# Mutating a nanobody against a RelE/ParE family toxin

The surface this nanobody covers is built mostly from helices, with a short stretch of strand beside them, and it mixes hydrophobic side chains with charged ones. It belongs to a RelE/ParE family toxin from a type II toxin-antitoxin system of Phyllobacteriaceae.

Target sequence: MKLVFLASTKPDLEWFRTYYEKIFPEGAGAARRQYVKAIDNIVFNPYIGRQVGMEGLRKFPVRKTPFAIVYEVFDDRVEIIRIWDQRADPELLELHEEAAVLE

Starting nanobody: QVQLVESGGGLVQAGGSLRLSCAASGFTFDTKTLYWYRQAPGKEREWVAAINFDTGITRYADSVKGRFTISRDNAKNTVYLQMNSLKPEDTAVYYCNVLKIGFFDVYEYYWGQGTQVTVSA

Here is the predicted structure of the unmutated complex.
Amino acid sequence: MKLVFLASTKPDLEWFRTYYEKIFPEGAGAARRQYVKAIDNIVFNPYIGRQVGMEGLRKFPVRKTPFAIVYEVFDDRVEIIRIWDQRADPELLELHEEAAVLE
Amino acid sequence: QVQLVESGGGLVQAGGSLRLSCAASGFTFDTKTLYWYRQAPGKEREWVAAINFDTGITRYADSVKGRFTISRDNAKNTVYLQMNSLKPEDTAVYYCNVLKIGFFDVYEYYWGQGTQVTVSA
């Protein structure tokens, strides 16, 4: 099973880094470990995540963080679409989110 | 650096058994799942089995369920594939594979060189 990160994850990465550098630095190490476990679980069993939306998207939480991984399963790959802060405005879950450059 | 070395392949008659080994080194595991794949001549590489080193949870392709068993020896950092009731269709080069997951979109697949399994009628 191939693992693919879509370009839509780039702003999510910037927010994840900023959150654990500026807002909750004490949680950074644990969050990284939980992120790695979440991706590993998805690759090990791609159907582990909860189905969401009308497009067959799946969501799997990064435990003990506000983040979840939004992904889609294909015959030969898993596409990571978002690493989503679940406290954010749900309308911003669309694929062309503006970069958060002034935070 | 992750290194993987497969061994235990060979020639066996149908109905026979083999045990493959995958010795892994260079791990400090943030990711602890090992996969077995196989590739027959002229065919695409296909997944066979997986094991999570920490939990011992295993998964198998339908074509091998009940015949193959994946297991581990954490002390030797080695994973085994016990192959029973072998069929000519099991003839392939067998590879072990690890996906090392870094931070965010950083990841890398590591493959061994493979070990040949040949099952004669």
């Amino acid at each position: 099973m191939k693992l693919v990160f879509l370009a839509s994850t780039k702003p999510d990465l910037e927010w994840f880094r900023t959150y654990y550098e500026k807002i909750f630095p004490e949680g950074a190490g644990a969050a990284r470990r939980q992120y790695v476990k979440a991706i590993d679980n998805i690759v090990f069993n791609p159907y582990i995540g909860r189905q969401v939306g009308m497009e067959g998207l799946r969501k799997f939480p990064v435990r003990k963080t506000p983040f979840a991984i939004v992904y889609e399963v294909f015959d030969d790959r898993v596409e990571i679409i978002r690493i989503w802060d679940q406290r954010a405005d749900p309308e911003l879950l669309e694929l062309h989110e503006e970069a958060a450059v002034l935070e | 650096q992750v290194q993987l070395v497969e061994s235990g392949g060979g020639l066996v008659q149908a109905g026979g058994s083999l045990r493959l080994s995958c010795a892994a080194s260079g791990f400090t595991f943030d990711t602890k799942t090992l996969y077995w794949y196989r590739q027959a001549p002229g065919k695409e590489r296909e997944w066979v089995a997986a094991i999570n080193f920490d939990t011992g949870i295993t998964r198998y392709a339908d074509s091998v369920k009940g015949r193959f068993t994946i297991s581990r020896d954490n002390a030797k950092n080695t994973v085994y594939l016990q192959m029973n009731s072998l069929k000519p269709e099991d003839t392939a080069v067998y590879y072990c594979n690890v996906l090392k997951i870094g931070f965010f979109d950083v990841y890398e697949y590591y493959w061994g060189q493979g070990t040949q399994v040949t099952v004669s009628a």

Every structure here, and every call on whether binding rises, falls or holds, comes from computation rather than measurement. Each design is compared with the parent sequence, the best so far, and replaces it only if it does better. Mutations are always in the nanobody, which is numbered sequentially rather than by an antibody scheme. The starting sequence has no reliable modelled pose, so its contacts are unknown.

1. Q: Is this binder improved by Leu99 to Asp, in CDR3? A: It appears not; predicted binding worsens. With neither version placed reliably, no contact can explain the drop.

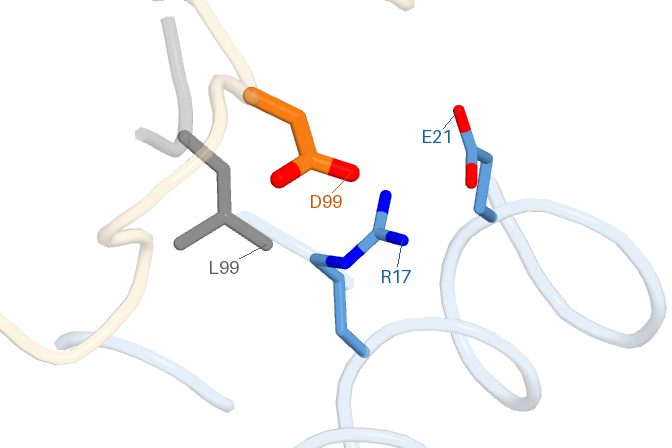
Leu99 to Asp with target Arg17 and Glu21, the old binder overlaid on the new pose; in close-ups, old side chains are gray, new ones orange and target residues blue. Each close-up shows one of several predicted models, with close polar atoms joined by dashes; only those that persist from model to model count as bonds in the text.

2. Q: If we make Thr33 to Lys in CDR1 and Tyr107 to Ala in CDR3, do we lose affinity? A: Yes, predicted affinity falls. The pair adds a charge and removes a ring, and the pose stays uncertain.

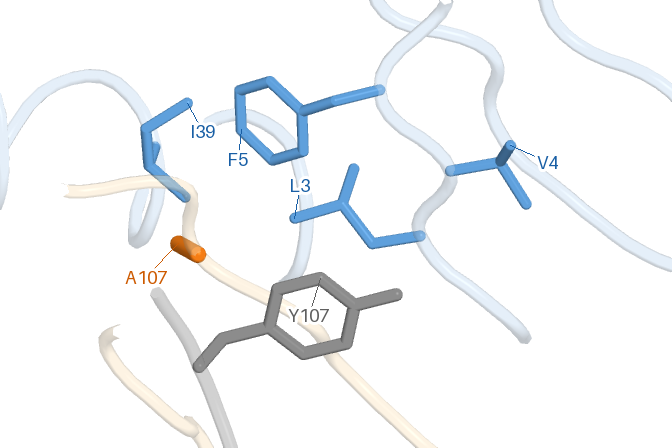
Tyr107 to Ala with target Leu3, Val4, Phe5 and Ile39.

3. Q: Would Ala50 to Thr in CDR2, with Leu99 to Gly and Asp105 to Glu in CDR3, bind better or worse than the parent sequence? A: Worse, in the model. Again there is no dependable interface to inspect.

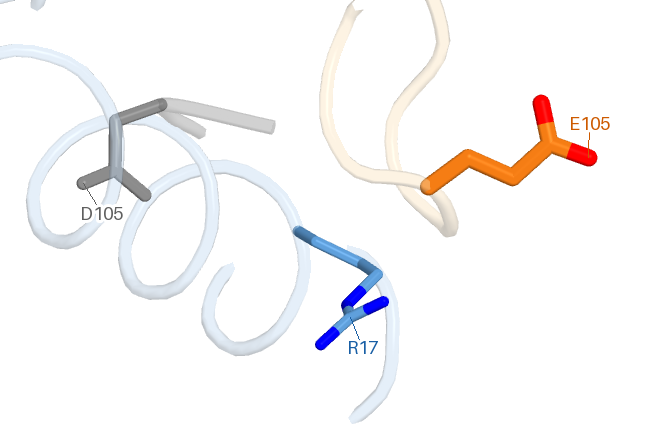
Asp105 to Glu with target Arg17, the old binder overlaid on the new pose.

4. Q: Does Thr31 to Ile in CDR1, together with Leu99 to Phe, make the nanobody bind less or more avidly? A: Less avidly, as predicted. The added hydrophobic bulk brings no settled pose.

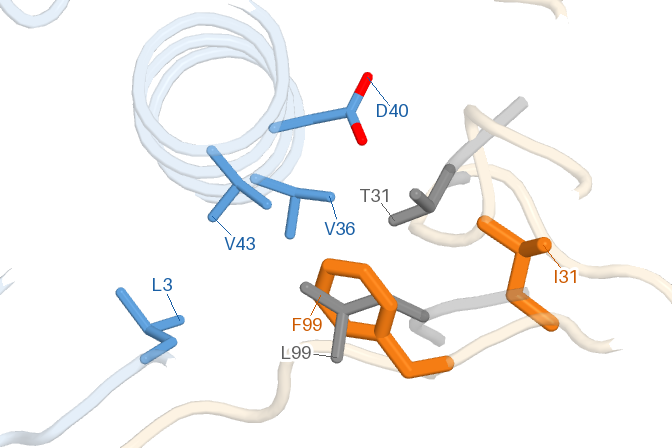
Leu99 to Phe and Thr31 to Ile with target Leu3, Val36, Asp40 and Val43.

5. Q: What verdict would you give Lys32 to Glu in CDR1 plus Phe103 to Met in CDR3? A: Unfavourable; computed binding goes down. Without a trustworthy pose, neither the reversed charge nor the lost ring can be singled out.

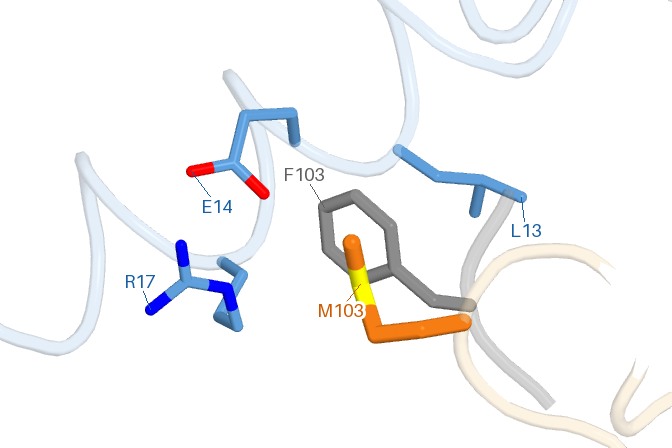
Phe103 to Met with target Leu13, Glu14 and Arg17, the old binder overlaid on the new pose.

6. Q: Does combining Arg59 to Asp in CDR2 with Leu99 to Gly, Gly102 to Ser and Phe104 to Val in CDR3 strengthen, weaken or preserve binding? A: It weakens it, by this estimate. The nanobody's placement remains unclear.

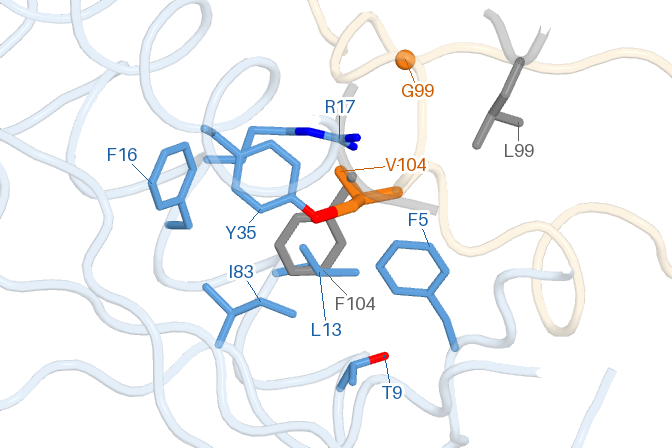
Phe104 to Val and Leu99 to Gly with target Phe5, Leu13, Phe16, Arg17 and Tyr35, among others.

7. Q: Is the binder improved by Tyr35 to Arg in CDR1, Phe104 to Tyr and Tyr107 to Ser? A: It appears not; modelled binding worsens. Three aromatic positions change at once, and no credible pose emerges.

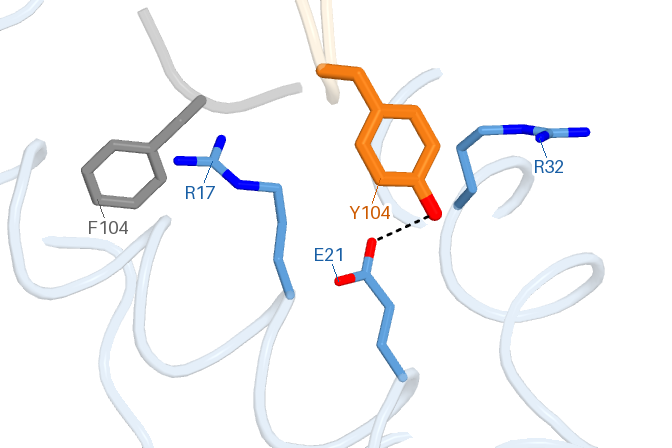
Phe104 to Tyr with target Arg17, Glu21 and Arg32, the old binder overlaid on the new pose.

8. Q: If we make Thr33 to Ile and Tyr35 to Thr, do we lose affinity? A: Yes, it is expected to fall. This CDR1 pair also leaves the docking unresolved.

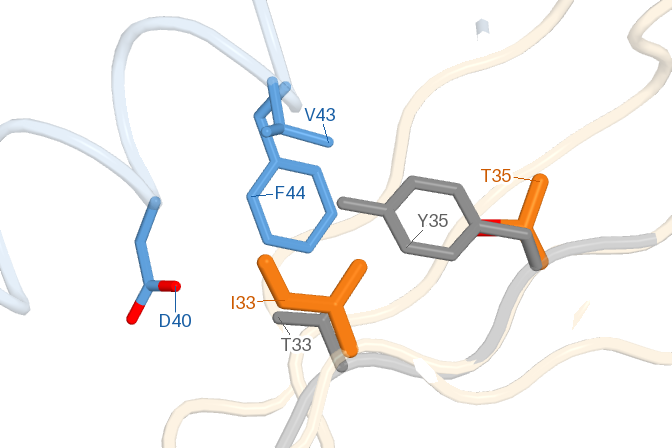
Thr33 to Ile and Tyr35 to Thr with target Asp40, Val43 and Phe44.

9. Q: Would Leu99 to Trp, Phe104 to Ile and Asp105 to Met bind better or worse than the parent sequence? A: Worse, by prediction. A greasier CDR3 does not anchor the nanobody in this case.

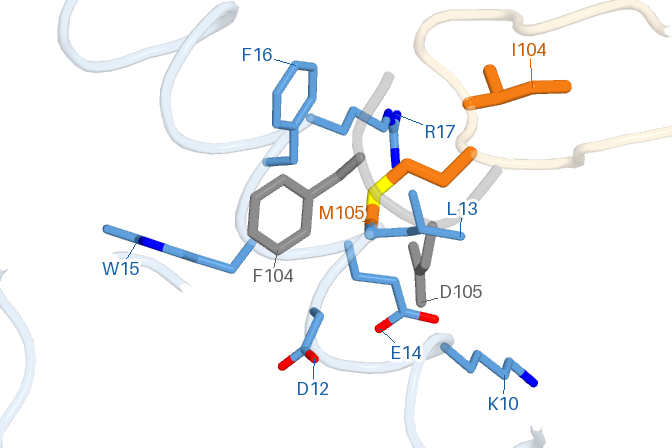
Phe104 to Ile and Asp105 to Met with target Lys10 and Asp12 through Arg17, the old binder overlaid on the new pose.

10. Q: Does the variant with Asn52 to Leu in CDR2 and Leu99 to Tyr bind less or more avidly? A: Less avidly, in the computation. Its pose is too uncertain to say why.

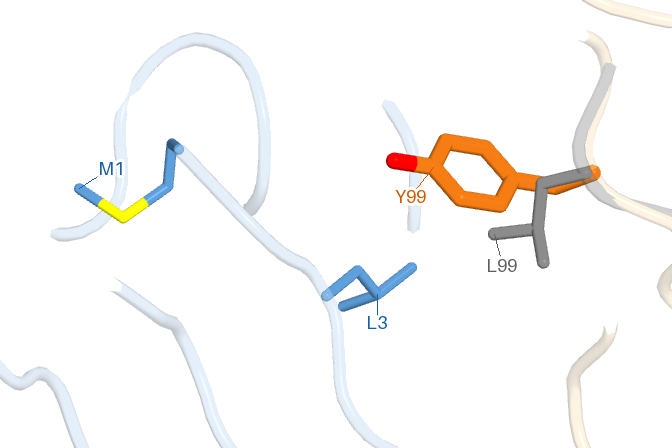
Leu99 to Tyr with target Met1 and Leu3, the old binder overlaid on the new pose.

11. Q: What verdict would you give Thr33 to Ser, Phe104 to Asp and Tyr107 to His? A: Favourable; predicted binding goes up, and a well-defined pose appears. Ser33 hydrogen-bonds to target Asp40, and Asp104 makes a backbone hydrogen bond with target Tyr35. His107 lies against target Leu3 and Phe5 and hydrogen-bonds to the backbone of that leucine. These polar anchors plausibly fix the loops in place, though the credit is shared. All three mutations enter the parent sequence.

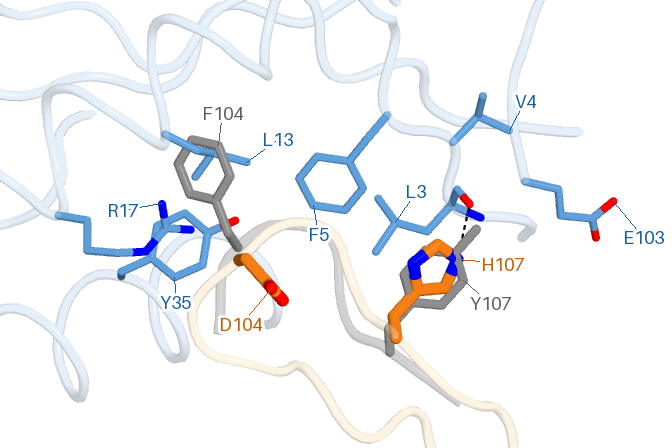
Phe104 to Asp and Tyr107 to His with target Leu3, Phe5, Leu13, Arg17 and Tyr35, among others.

12. Q: The nanobody's Tyr35 rests on target Phe44 and hydrogen-bonds to its backbone. Does Tyr35 to Lys strengthen, weaken or preserve binding? A: It weakens it greatly, by this estimate, and the pose becomes unreliable. A flexible, charged lysine is probably a poor substitute for a ring beside phenylalanine.

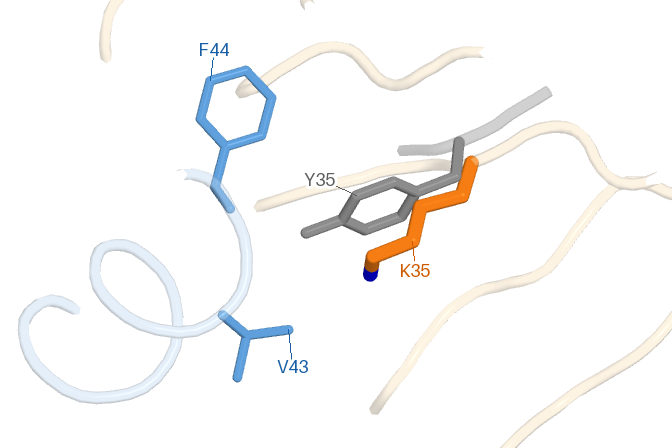
Tyr35 to Lys with target Val43 and Phe44.

13. Q: The nanobody's Arg59 also leans on target Phe44 and hydrogen-bonds to its backbone, while Tyr109 in CDR3 hydrogen-bonds to the backbone of target Met1 and Leu3. Is the binder improved by Arg59 to Val and Tyr109 to Met? A: It appears not; predicted binding worsens and the pose is lost. Neither new side chain can donate a hydrogen bond, which may matter at either site.

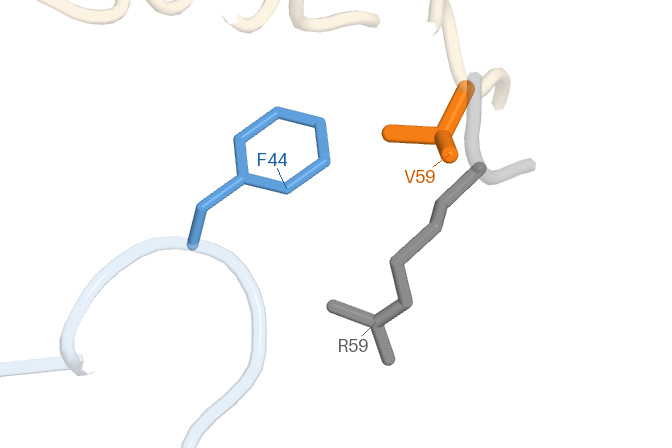
Arg59 to Val with target Phe44.

14. Q: The nanobody's Tyr35 and Ile57 (CDR2) contact target Phe44, Ile101 (CDR3) sits on target Val36, Ile39 and Asp40, and Thr31 has no stable partner. If we make Thr31 to Ile, Tyr35 to Ser, Ile57 to Thr and Ile101 to Phe, do we lose affinity? A: Yes, predicted affinity falls sharply, and no dependable pose survives. Losing the tyrosine ring or crowding position 101 could be responsible, but this design cannot separate the causes.

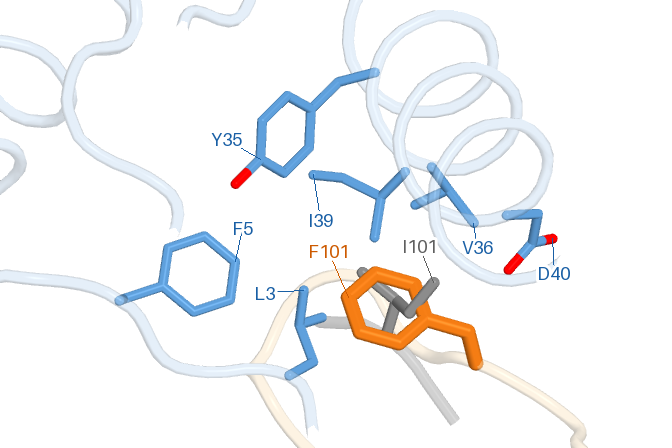
Ile101 to Phe with target Leu3, Phe5, Tyr35, Val36, Ile39 and Asp40.

15. Q: The nanobody's Asp105 lies against target Phe5 and Leu13. Would Asp105 to Thr bind better or worse than the parent sequence? A: Better, in the model. Thr105 keeps the Phe5 contact, while its neighbours Phe103 and Asp104 now reach target Leu13. A neutral side chain likely suits this hydrophobic patch better than a carboxylate, which is costly to pull out of water. The mutation is kept.

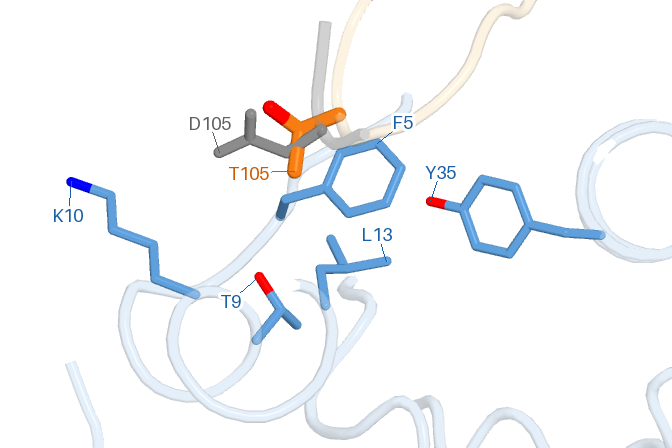
Asp105 to Thr with target Phe5, Thr9, Lys10, Leu13 and Tyr35.

16. Q: The nanobody's Lys32 only grazes target Asp40, and Phe53 in CDR2 has no lasting contact. Do Lys32 to Tyr and Phe53 to Ser make it bind less or more avidly? A: Much more avidly, by prediction. Tyr32 settles on target Val36, as does Thr31, and Ser53 hydrogen-bonds to target Asp40. Phe103 gains a backbone hydrogen bond with target Arg17. In exchange, Ile101 leaves target Val36, Asp104 loosens from target Leu13, and Tyr109 loses its bond to target Leu3. The likely gain is two underused positions finding matching partners, a ring for valine and a hydroxyl for aspartate. Both mutations carry forward.

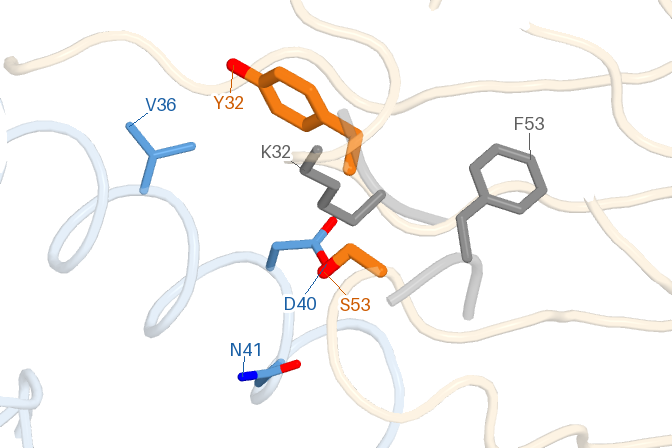
Lys32 to Tyr and Phe53 to Ser with target Val36, Asp40 and Asn41.

17. Q: The nanobody's Phe103 nestles among target Leu13, Phe16, Arg17, Arg32 and Tyr35. Its Ile57 touches target Phe44, Tyr109 hydrogen-bonds to the target Met1 backbone, and Val106 has no steady partner. What verdict would you give Ile57 to Ser, Phe103 to Trp, Val106 to Ser and Tyr109 to Asp? A: Favourable; computed binding goes up. Trp103 and Ser57 keep their predecessors' partners, while Ser106 and Asp109 make no stable contact. Thr105 adds target Thr9 and Leu13, and the nanobody's Tyr35 stops packing against target Phe44. The larger indole may fill its site better, but no design tests it alone. All four join the parent sequence.

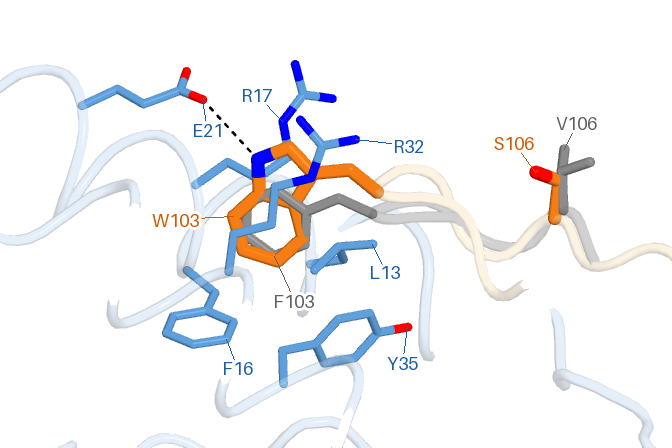
Phe103 to Trp and Val106 to Ser with target Leu13, Phe16, Arg17, Glu21, Arg32 and Tyr35.

18. Q: The nanobody's Ser57 rests on target Phe44, Ile51 in CDR2 just brushes it, and Asp104 skims target Leu13. Do Ile51 to Leu, Ser57 to Arg and Asp104 to Asn strengthen, weaken or preserve binding? A: They weaken it greatly, by this estimate. The mutated residues keep their contacts and Asn104 also brushes target Arg17, but Ser53 loses its hydrogen bond to target Asp40. CDR2 may have shifted, although so small a change in contacts hardly explains so large a drop.

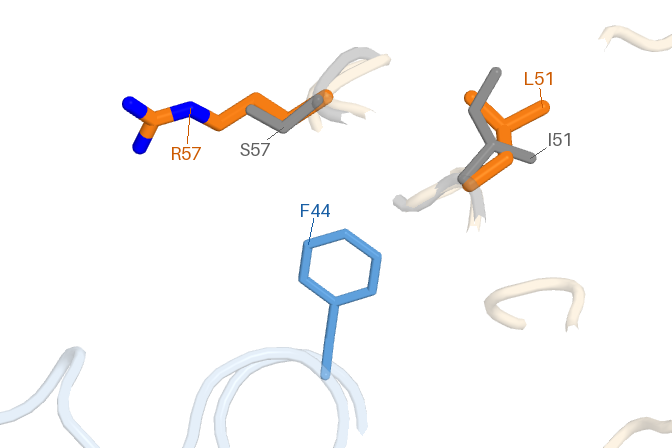
Ser57 to Arg and Ile51 to Leu with target Phe44.

19. Q: The nanobody's Leu99 now sits against target Leu3 and Val43. Is this parent sequence improved by Leu99 to Asp? A: It appears not; predicted binding worsens severely. Asp99 leaves Val43 and hardly reaches Leu3, probably because a short, charged side chain cannot fill this nonpolar site. Every design replacing Leu99, whether with Asp, Gly, Phe, Trp or Tyr, fares worse, though only Asp is tested alone.

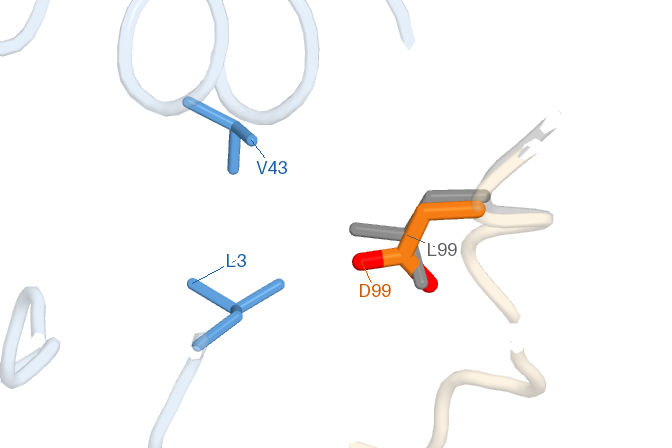
Leu99 to Asp with target Leu3 and Val43.

The best sequence is design 17, which accumulates the mutations of designs 11, 15, 16 and 17. It has a confidently modelled interface and is predicted to bind far better than the start.

Final nanobody: QVQLVESGGGLVQAGGSLRLSCAASGFTFDTYSLYWYRQAPGKEREWVAAINSDTGSTRYADSVKGRFTISRDNAKNTVYLQMNSLKPEDTAVYYCNVLKIGWDTSHEDYWGQGTQVTVSA

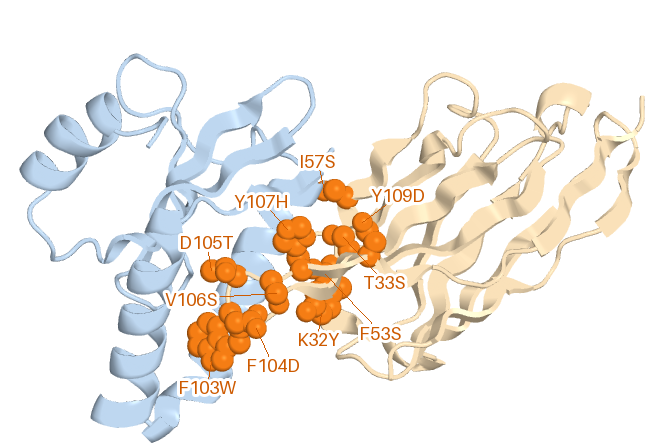
The final complex, with the target pale blue, the nanobody pale orange and side chains that differ from the start as orange spheres.

## What this target wants from a binder

In CDR3, the predictions favour covering the target's hydrophobic patches. Leu99 meets target Leu3 and Val43, and Ile101 meets target Ile39 and Asp40. A large aromatic at 103 fits among target Leu13, Phe16, Arg17, Arg32 and Tyr35. Position 105 suits a small neutral residue beside target Phe5 and Leu13, while His107 offers both a ring and a hydrogen bond at the target's strand.

In CDR1 and CDR2, they favour small polar partners for the target's polar helix residues. Ser33 and Ser53 hydrogen-bond to target Asp40, Asn52 and Asp54 hydrogen-bond to target Asn41, and Asp54 forms a salt bridge with target Lys37. Alongside, Thr31 and Tyr32 cover target Val36, and Ala50, Asn52, Ser57 and Arg59 surround target Phe44.

The predictions disfavour aspartate at 99 or 105, where it faces nonpolar surface, and lysine in place of the nanobody's Tyr35, although that tyrosine is not a steady contact in the final model. Changes that cost the Ser53 hydrogen bond to target Asp40 also call for caution. Most other preferences come from grouped mutations, so they are best treated as combinations.